# Tuning a minibinder against a Gryllotalpicola PemK/MazF toxin

The target is a type II toxin-antitoxin system PemK/MazF family toxin from Gryllotalpicola.

Target sequence: MGVLAVGEIVAVDFPFTDGSRLKRRPAMVVASMTRGDAVVSYITSQPQPGSVLLPSRFVSTTGGGLPLDSFIRPEKLYTVGPSAVVRRLGEADRRVVHEVLARLRELFTPR

Starting binder: DMAITKRQLEVIAWMVNDKMGGDLDEYYEELAKELFKEFKKAAKTLKAQLKLVKKLKKEARKEGDEEKLAFLEGVDEWLEKQAAQ

The two are predicted to dock like this:
Amino acid sequence: MGVLAVGEIVAVDFPFTDGSRLKRRPAMVVASMTRGDAVVSYITSQPQPGSVLLPSRFVSTTGGGLPLDSFIRPEKLYTVGPSAVVRRLGEADRRVVHEVLARLRELFTPR
Amino acid sequence: DMAITKRQLEVIAWMVNDKMGGDLDEYYEELAKELFKEFKKAAKTLKAQLKLVKKLKKEARKEGDEEKLAFLEGVDEWLEKQAAQ
């Protein structure tokens, strides 16, 4: 897997809380790290307070895209290694990427 | 003119499974594979795919198959949006 770029939408295998199974879900790359690791924000089908709308049309379709509208939870962060990344789905529109990054800056900035 | 791809069906399967509670990845992936086979056999255009999916939704609803219906609703949503463009 080549280096993941900020704003890419990827399919990731996440462990269930009990560690016994994997669930495959889309996520947005928000940081690239050394040795191919990346930090991703979780994407869900259900709107929640603070989530960022991700319209289907705002993701490129080269790897299948993200066919349905969804929501990014910027604060739901995971560090993932290359083996957990199943496939690149596309790239999110800059406007959505900038909104997610702004939410992360705010989250990490004390009042 | 842009008929749905196998890759798009797979992603829809993952997204619908998430909506339905998240425990049935293999089941929804199999639904995507079977639907794609049906499309290759008998529904190669967007219009044909729309017609087939609406028929399959009626059948799933009659059978009470809520998981299959949820998947088909996701596919139908994509197809309807594509057709409206």

None of these binders has been made or tested; every structure and binding effect is a prediction.

## Mutant 1: R7E, E77R, K81R

Each mutant is compared with the parent sequence, the best binder so far. In the starting design, Arg7 on helix 1 lies against the target's like-charged Arg87. On helix 4, Glu77 rests on the target's Leu68, and Lys81 forms a salt bridge with its Asp69.

The mutant ranks worse. Glu7 meets the target's Val86 and Arg87, while Arg81 trades the salt bridge for backbone hydrogen bonds. The binder shifts and its Glu10 loses a bridge to Arg87, which may outweigh any relief from charge repulsion.

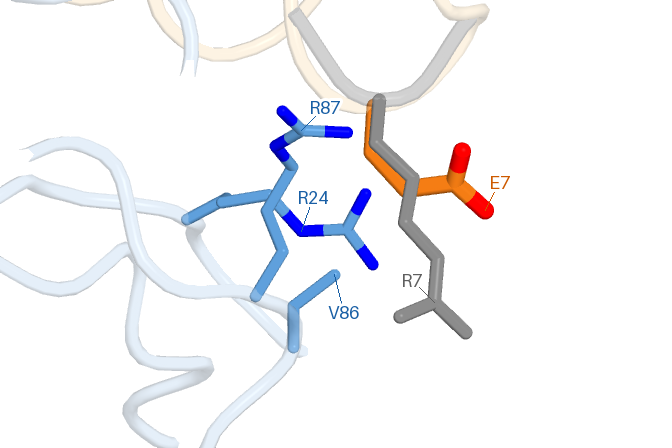
R7E near target Arg24, Val86 and Arg87, with the old binder overlaid on the new pose; old side chains are gray, new ones orange and target residues blue. Each close-up shows one of several predicted models, with close polar atoms joined by dashes; the text counts only contacts that most of the models share.

## Mutant 2: V11Y, D18H

Both swaps fall on helix 1. Val11 sits against the target's Leu66 and Pro67, while Asp18 pairs with its Arg25 and hydrogen-bonds to its Ser45 backbone.

Predicted binding weakens sharply, and no reliable pose emerges. Histidine lacks aspartate's negative charge, and tyrosine may be too large for valine's space.

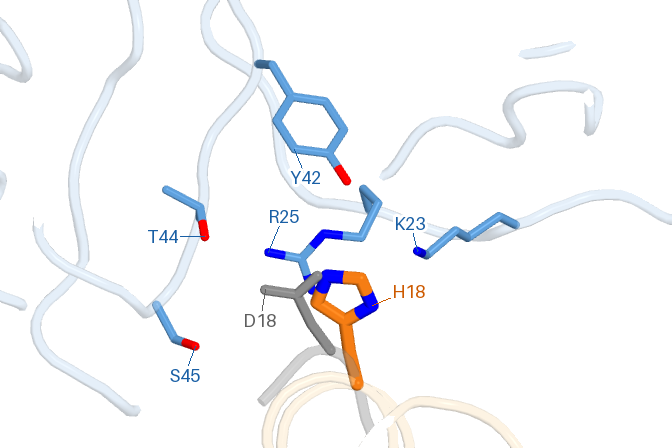
D18H beside target Arg25, Thr44 and Ser45.

## Mutant 3: N17Y, D18N, G74I

Asp18 is swapped along with Asn17 and Gly74, which only graze the target's Arg25 and Leu68, respectively.

This ranks far worse, with the binder's placement uncertain. Asparagine keeps aspartate's shape but cannot form its salt bridge. That is a plausible cause, though the two bulky additions could also contribute.

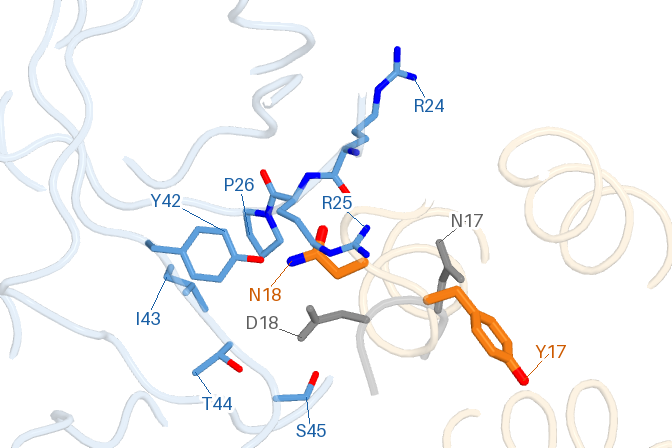
D18N and N17Y near target Arg25 and Ser45, overlaid on the parent's pose.

## Mutant 4: W14S, K19Q, E29D

Trp14 lies against the target's Ala11 and Arg24, and Lys19 brushes its Ser45 and Gln46. From helix 2, Glu29 forms a salt bridge with the same Arg24.

The ranking drops steeply, and the complex has no dependable model. Serine cannot cover the surface that tryptophan did, and the shorter aspartate may fall short of Arg24.

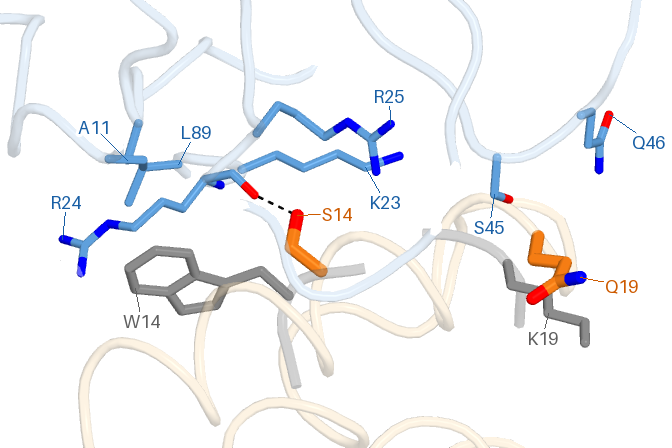
W14S and K19Q with target Ala11, Arg24, Ser45 and Gln46.

## Mutant 5: V11S, N17D

These swaps replace Val11, beside the target's Leu66 and Pro67, and Asn17, at the fringe of its Arg25.

The ranking is essentially unchanged, so the parent sequence stays. Ser11 keeps the Pro67 contact and hydrogen-bonds to the target's Gly65 backbone, while Asp17 gains a salt bridge to Arg25. These polar gains may simply offset lost nonpolar contact.

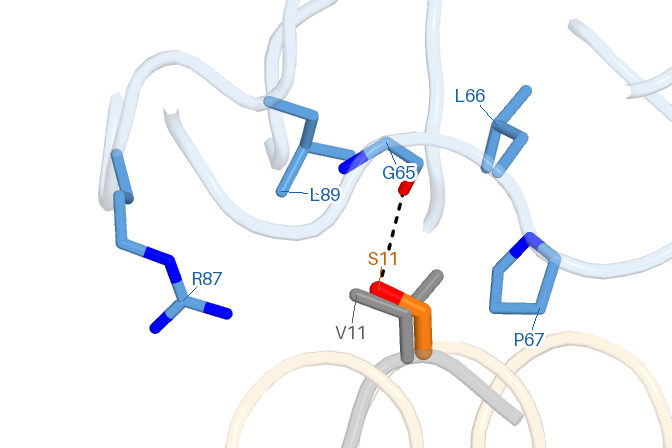
V11S beside target Gly65, Leu66 and Pro67.

## Mutant 6: E10R, D25E, E77V

Three binder acids change. Glu10 pairs with the target's Arg87, Asp25 engages its Arg25 and the backbone of Arg24, and Glu77 leans on its Leu68.

The mutant ranks much worse and finds no convincing pose. Arg10 would put a positive charge beside Arg87, and the longer Glu25 may spoil a close fit.

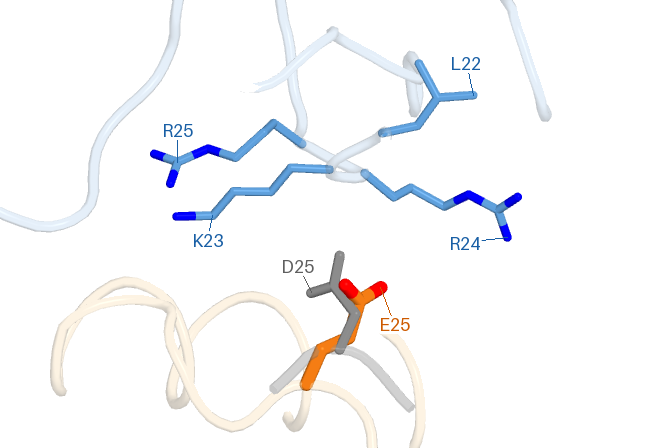
D25E near target Arg24 and Arg25.

## Mutant 7: D25R, E77R

Arginine replaces both Asp25, a partner of the target's Arg24 and Arg25, and Glu77, the neighbor of its Leu68.

The pair is predicted to weaken binding greatly, leaving the pose unresolved. Repulsion is a likely factor, since the target's Lys23, Arg24 and Arg25 form a positive stretch.

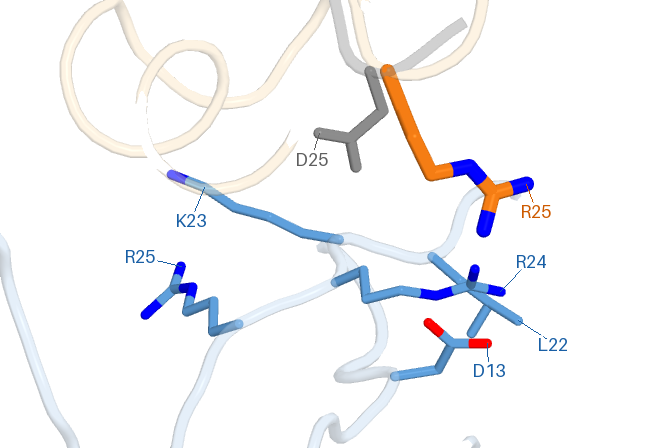
D25R near target Lys23, Arg24 and Arg25.

## Mutant 8: A32Q, E77R

Ala32 on helix 2 has no lasting target contact, while Glu77 touches the target's Leu68.

The result ranks far worse, without a trustworthy pose. The contacts offer little explanation, especially as mutant 1 carried E77R and still docked.

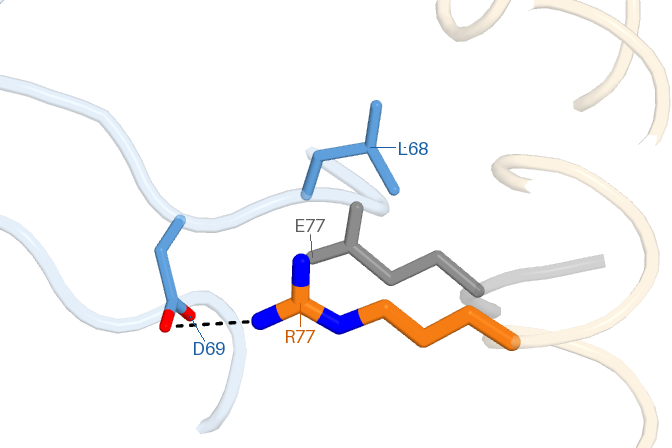
E77R beside target Leu68 and Asp69.

## Mutant 9: N17Y, G74L, K81H

Asn17 and Gly74 skim the target's Arg25 and Leu68, and Lys81 pairs with its Asp69.

Predicted binding is much weaker, and the docking is uncertain. Mostly uncharged histidine is a poor substitute in a salt bridge, and the larger residues at 17 and 74 may crowd the interface.

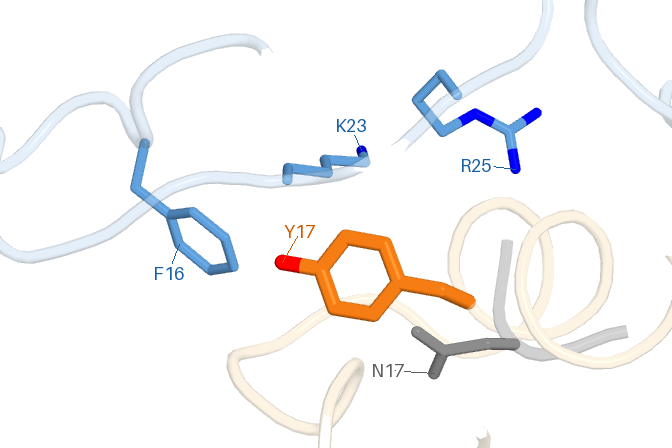
N17Y near target Phe16, Lys23 and Arg25.

## Mutant 10: R7K, E10Y

Both original residues meet the target's Arg87: Arg7 lies alongside it, and Glu10 forms a salt bridge.

This mutant ranks worse. Lys7 preserves the contact, but Tyr10 finds no stable partner, making the lost bridge the likelier cause.

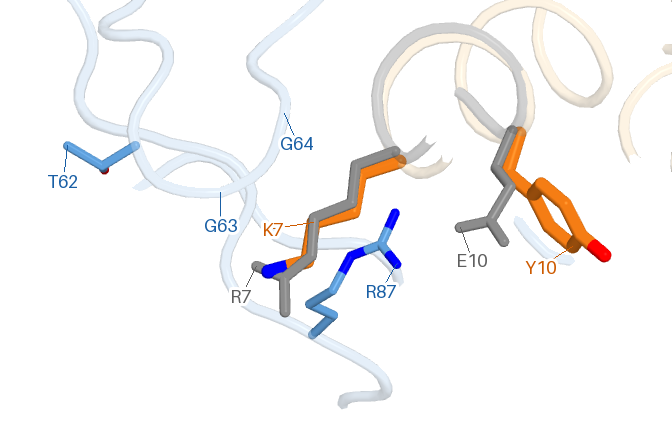
R7K and E10Y near target Gly63, Gly64 and Arg87.

## Mutant 11: N17M, D18L, E77M

Nonpolar side chains replace Asn17 and Asp18, both near the target's Arg25, and Glu77, next to its Leu68.

The design ranks far below the parent sequence and has no reliable pose. Leucine can make neither Asp18's salt bridge nor its side-chain hydrogen bond, which probably matters here.

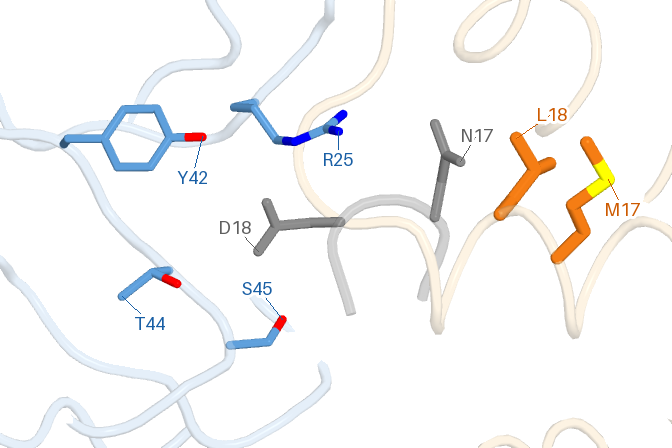
D18L and N17M near target Arg25 and Ser45, overlaid on the parent's pose.

## Mutant 12: N17L, D23E, E29F

Asn17 sits at the edge of the target's Arg25. Asp23, in a binder loop, pairs with the target's Arg21, and Glu29 with its Arg24.

Binding is predicted to weaken severely, with no clear placement. Phe29 gives up a salt bridge, though its effect cannot be separated from the other swaps.

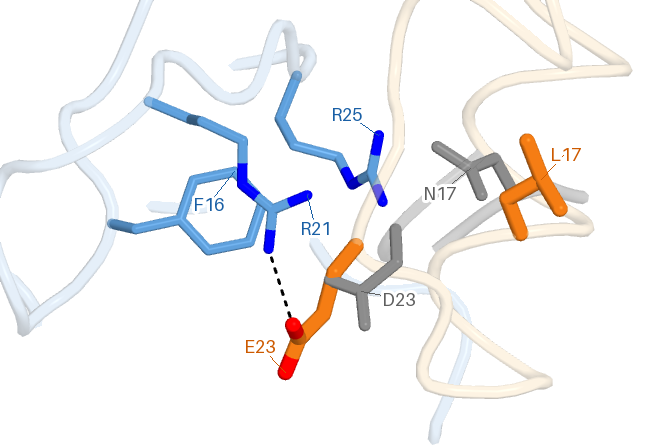
D23E and N17L with target Phe16, Arg21 and Arg25.

## Mutant 13: K19E, K81R

Lys19 lightly touches the target's Ser45 and Gln46, while Lys81 bridges to its Asp69.

The mutant ranks worse, and its pose is doubtful. Arginine keeps the charge at 81, but it abandoned Asp69 in mutant 1, so side-chain shape may matter too.

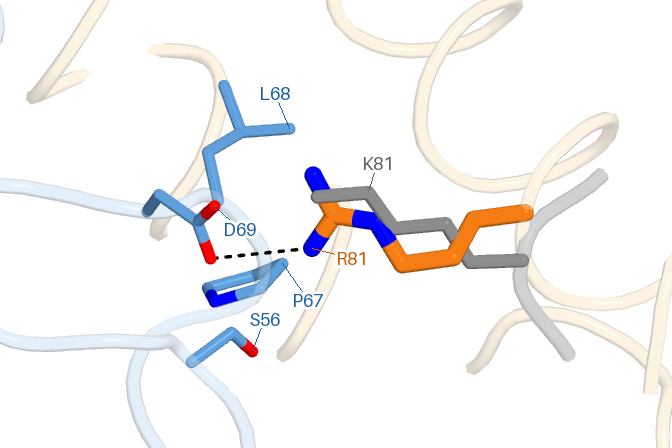
K81R near target Ser56, Leu68 and Asp69.

## Mutant 14: I4E, M15Q, K19Q

All three swaps lie on helix 1. Ile4 has no regular target contact. Met15 rests on the target's Leu66 and Leu68 and shares a backbone hydrogen bond with its Ser45, which Lys19 just reaches.

The mutant ranks far better and becomes the parent sequence. Glu4 hydrogen-bonds to the target's Thr61, and Gln19 settles against Ser45. Gln15 keeps methionine's contacts and adds a hydrogen bond to the Leu68 backbone. Glutamine's similar length and polar tip seem well suited here, although no swap is tested alone.

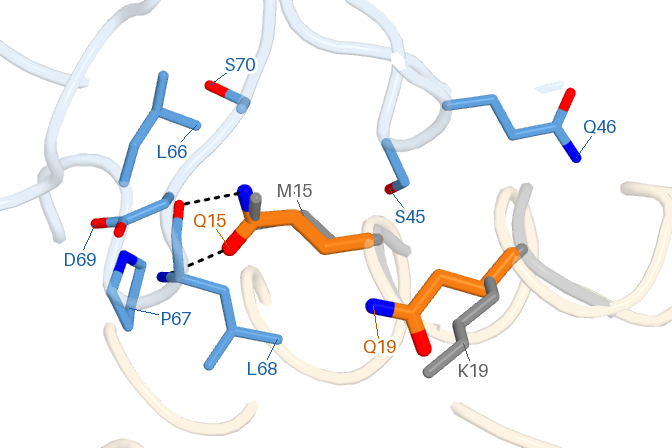
M15Q and K19Q with target Ser45, Gln46, Leu66 and Leu68.

## Mutant 15: D23S, G74A

In the new parent sequence, Asp23 only skirts the target's Phe16 and Arg21, and Gly74 its Leu68.

These small swaps rank far worse. Ser23 remains peripheral. Ala74 now presses on Leu68, but the binder's Glu77 loses that contact and Gln15 loses its bond to the target's Ser45. Even a methyl group may be enough to disturb this fit.

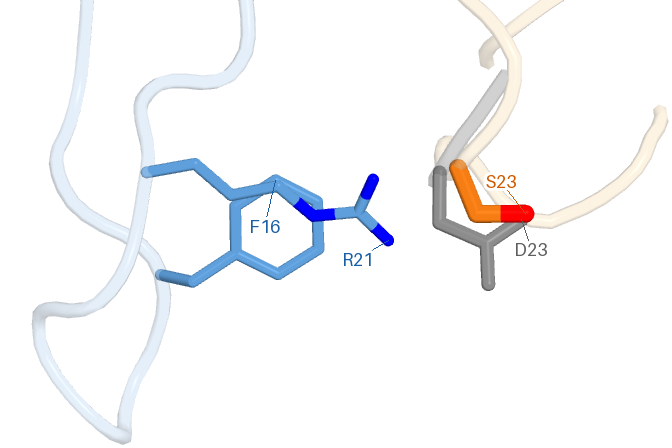
D23S near target Phe16 and Arg21.

## Mutant 16: E4V, V11S, I12V

Glu4 hydrogen-bonds to the target's Thr61. Val11 covers its Gly64, Leu66 and Pro67, and Ile12 its Pro67 and Leu68.

Predicted binding falls a long way. Val4 makes no lasting contact, Val12 no longer reaches Leu68, and Ser11 again bonds to the target's Gly65 backbone. Since V11S was tolerated in mutant 5, the other swaps or the combined loss of bulk look more responsible.

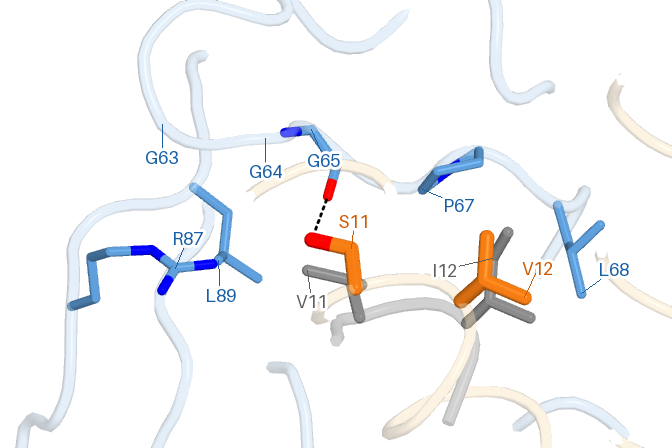
V11S and I12V with target Gly65, Pro67 and Leu68.

## Mutant 17: W14E, E29L, K81E

Trp14 spans the target's Ala11, Arg24 and Arg87. Glu29 pairs with that Arg24, and Lys81 engages the target's Ser56 and Asp69.

The mutant ranks much worse, and no credible pose remains. Losing the aromatic ring, removing Glu29's charge and placing an acid near Asp69 could each contribute.

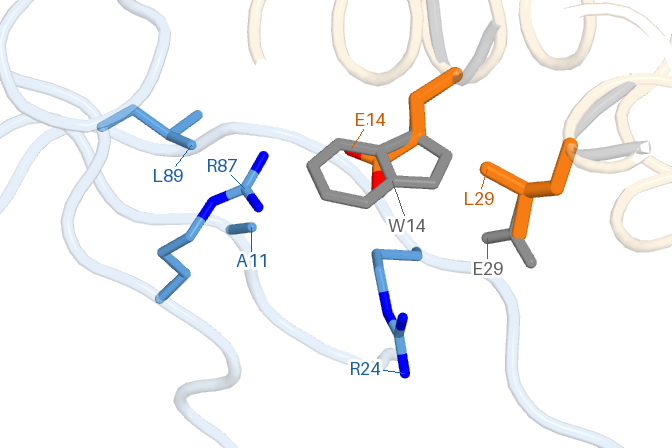
W14E and E29L with target Ala11, Arg24 and Arg87, overlaid on the parent's pose.

## Mutant 18: A3E, N17S

Ala3, at the start of helix 1, makes no consistent target contact, and Asn17 grazes the target's Arg25.

The swaps are predicted to strengthen binding, and both are kept. Neither gains a contact, but the binder's Asp18 adds a backbone hydrogen bond to the target's Gln46. A smaller neighbor may let it settle, though the contacts do not establish the cause.

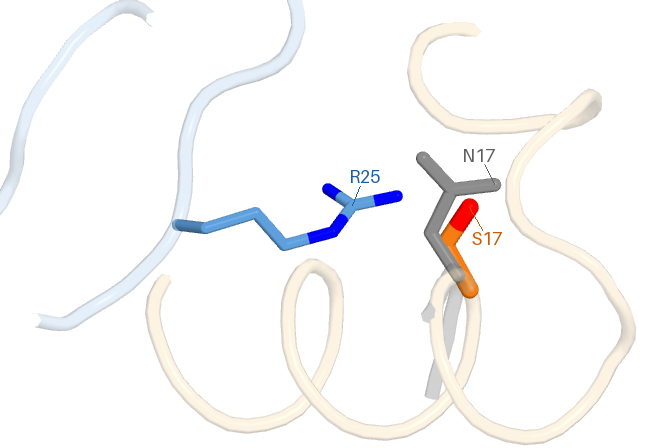
N17S beside target Arg25.

## The final design

Mutant 18 is the best overall, carrying A3E, I4E, M15Q, N17S and K19Q. It ranks far better than the start, and its interface is predicted with confidence.

Final binder: DMEETKRQLEVIAWQVSDQMGGDLDEYYEELAKELFKEFKKAAKTLKAQLKLVKKLKKEARKEGDEEKLAFLEGVDEWLEKQAAQ

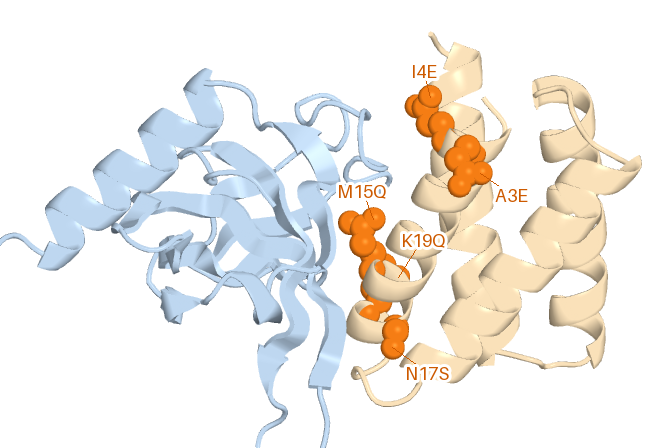
The final complex, with the target pale blue, the binder pale orange and changed side chains as orange spheres.

## What this target wants

The predictions favor acids facing the target's basic residues: Glu10 at Arg87, Asp18 and Asp25 at Arg25, and Asp23 at Lys23. The binder's Asp18 also hydrogen-bonds to the target's Thr44, Ser45 and Gln46, and every mutant replacing it ranks far worse.

The target's Leu66–Leu68 loop suits close nonpolar contact from the binder's Val11, Ile12 and Trp78, with Gln15 adding a backbone hydrogen bond. Elsewhere, the models favor a broad aromatic at 14 against the target's Ala11 and Arg24, glutamine at 19 beside its Gln46, and lysine at 81 for its Ser56 and Asp69.

They disfavor positive charge at binder positions 10 and 25, large nonpolar residues at 17, and anything bigger than glycine at 74. Because every mutant combines swaps, these preferences remain inferences.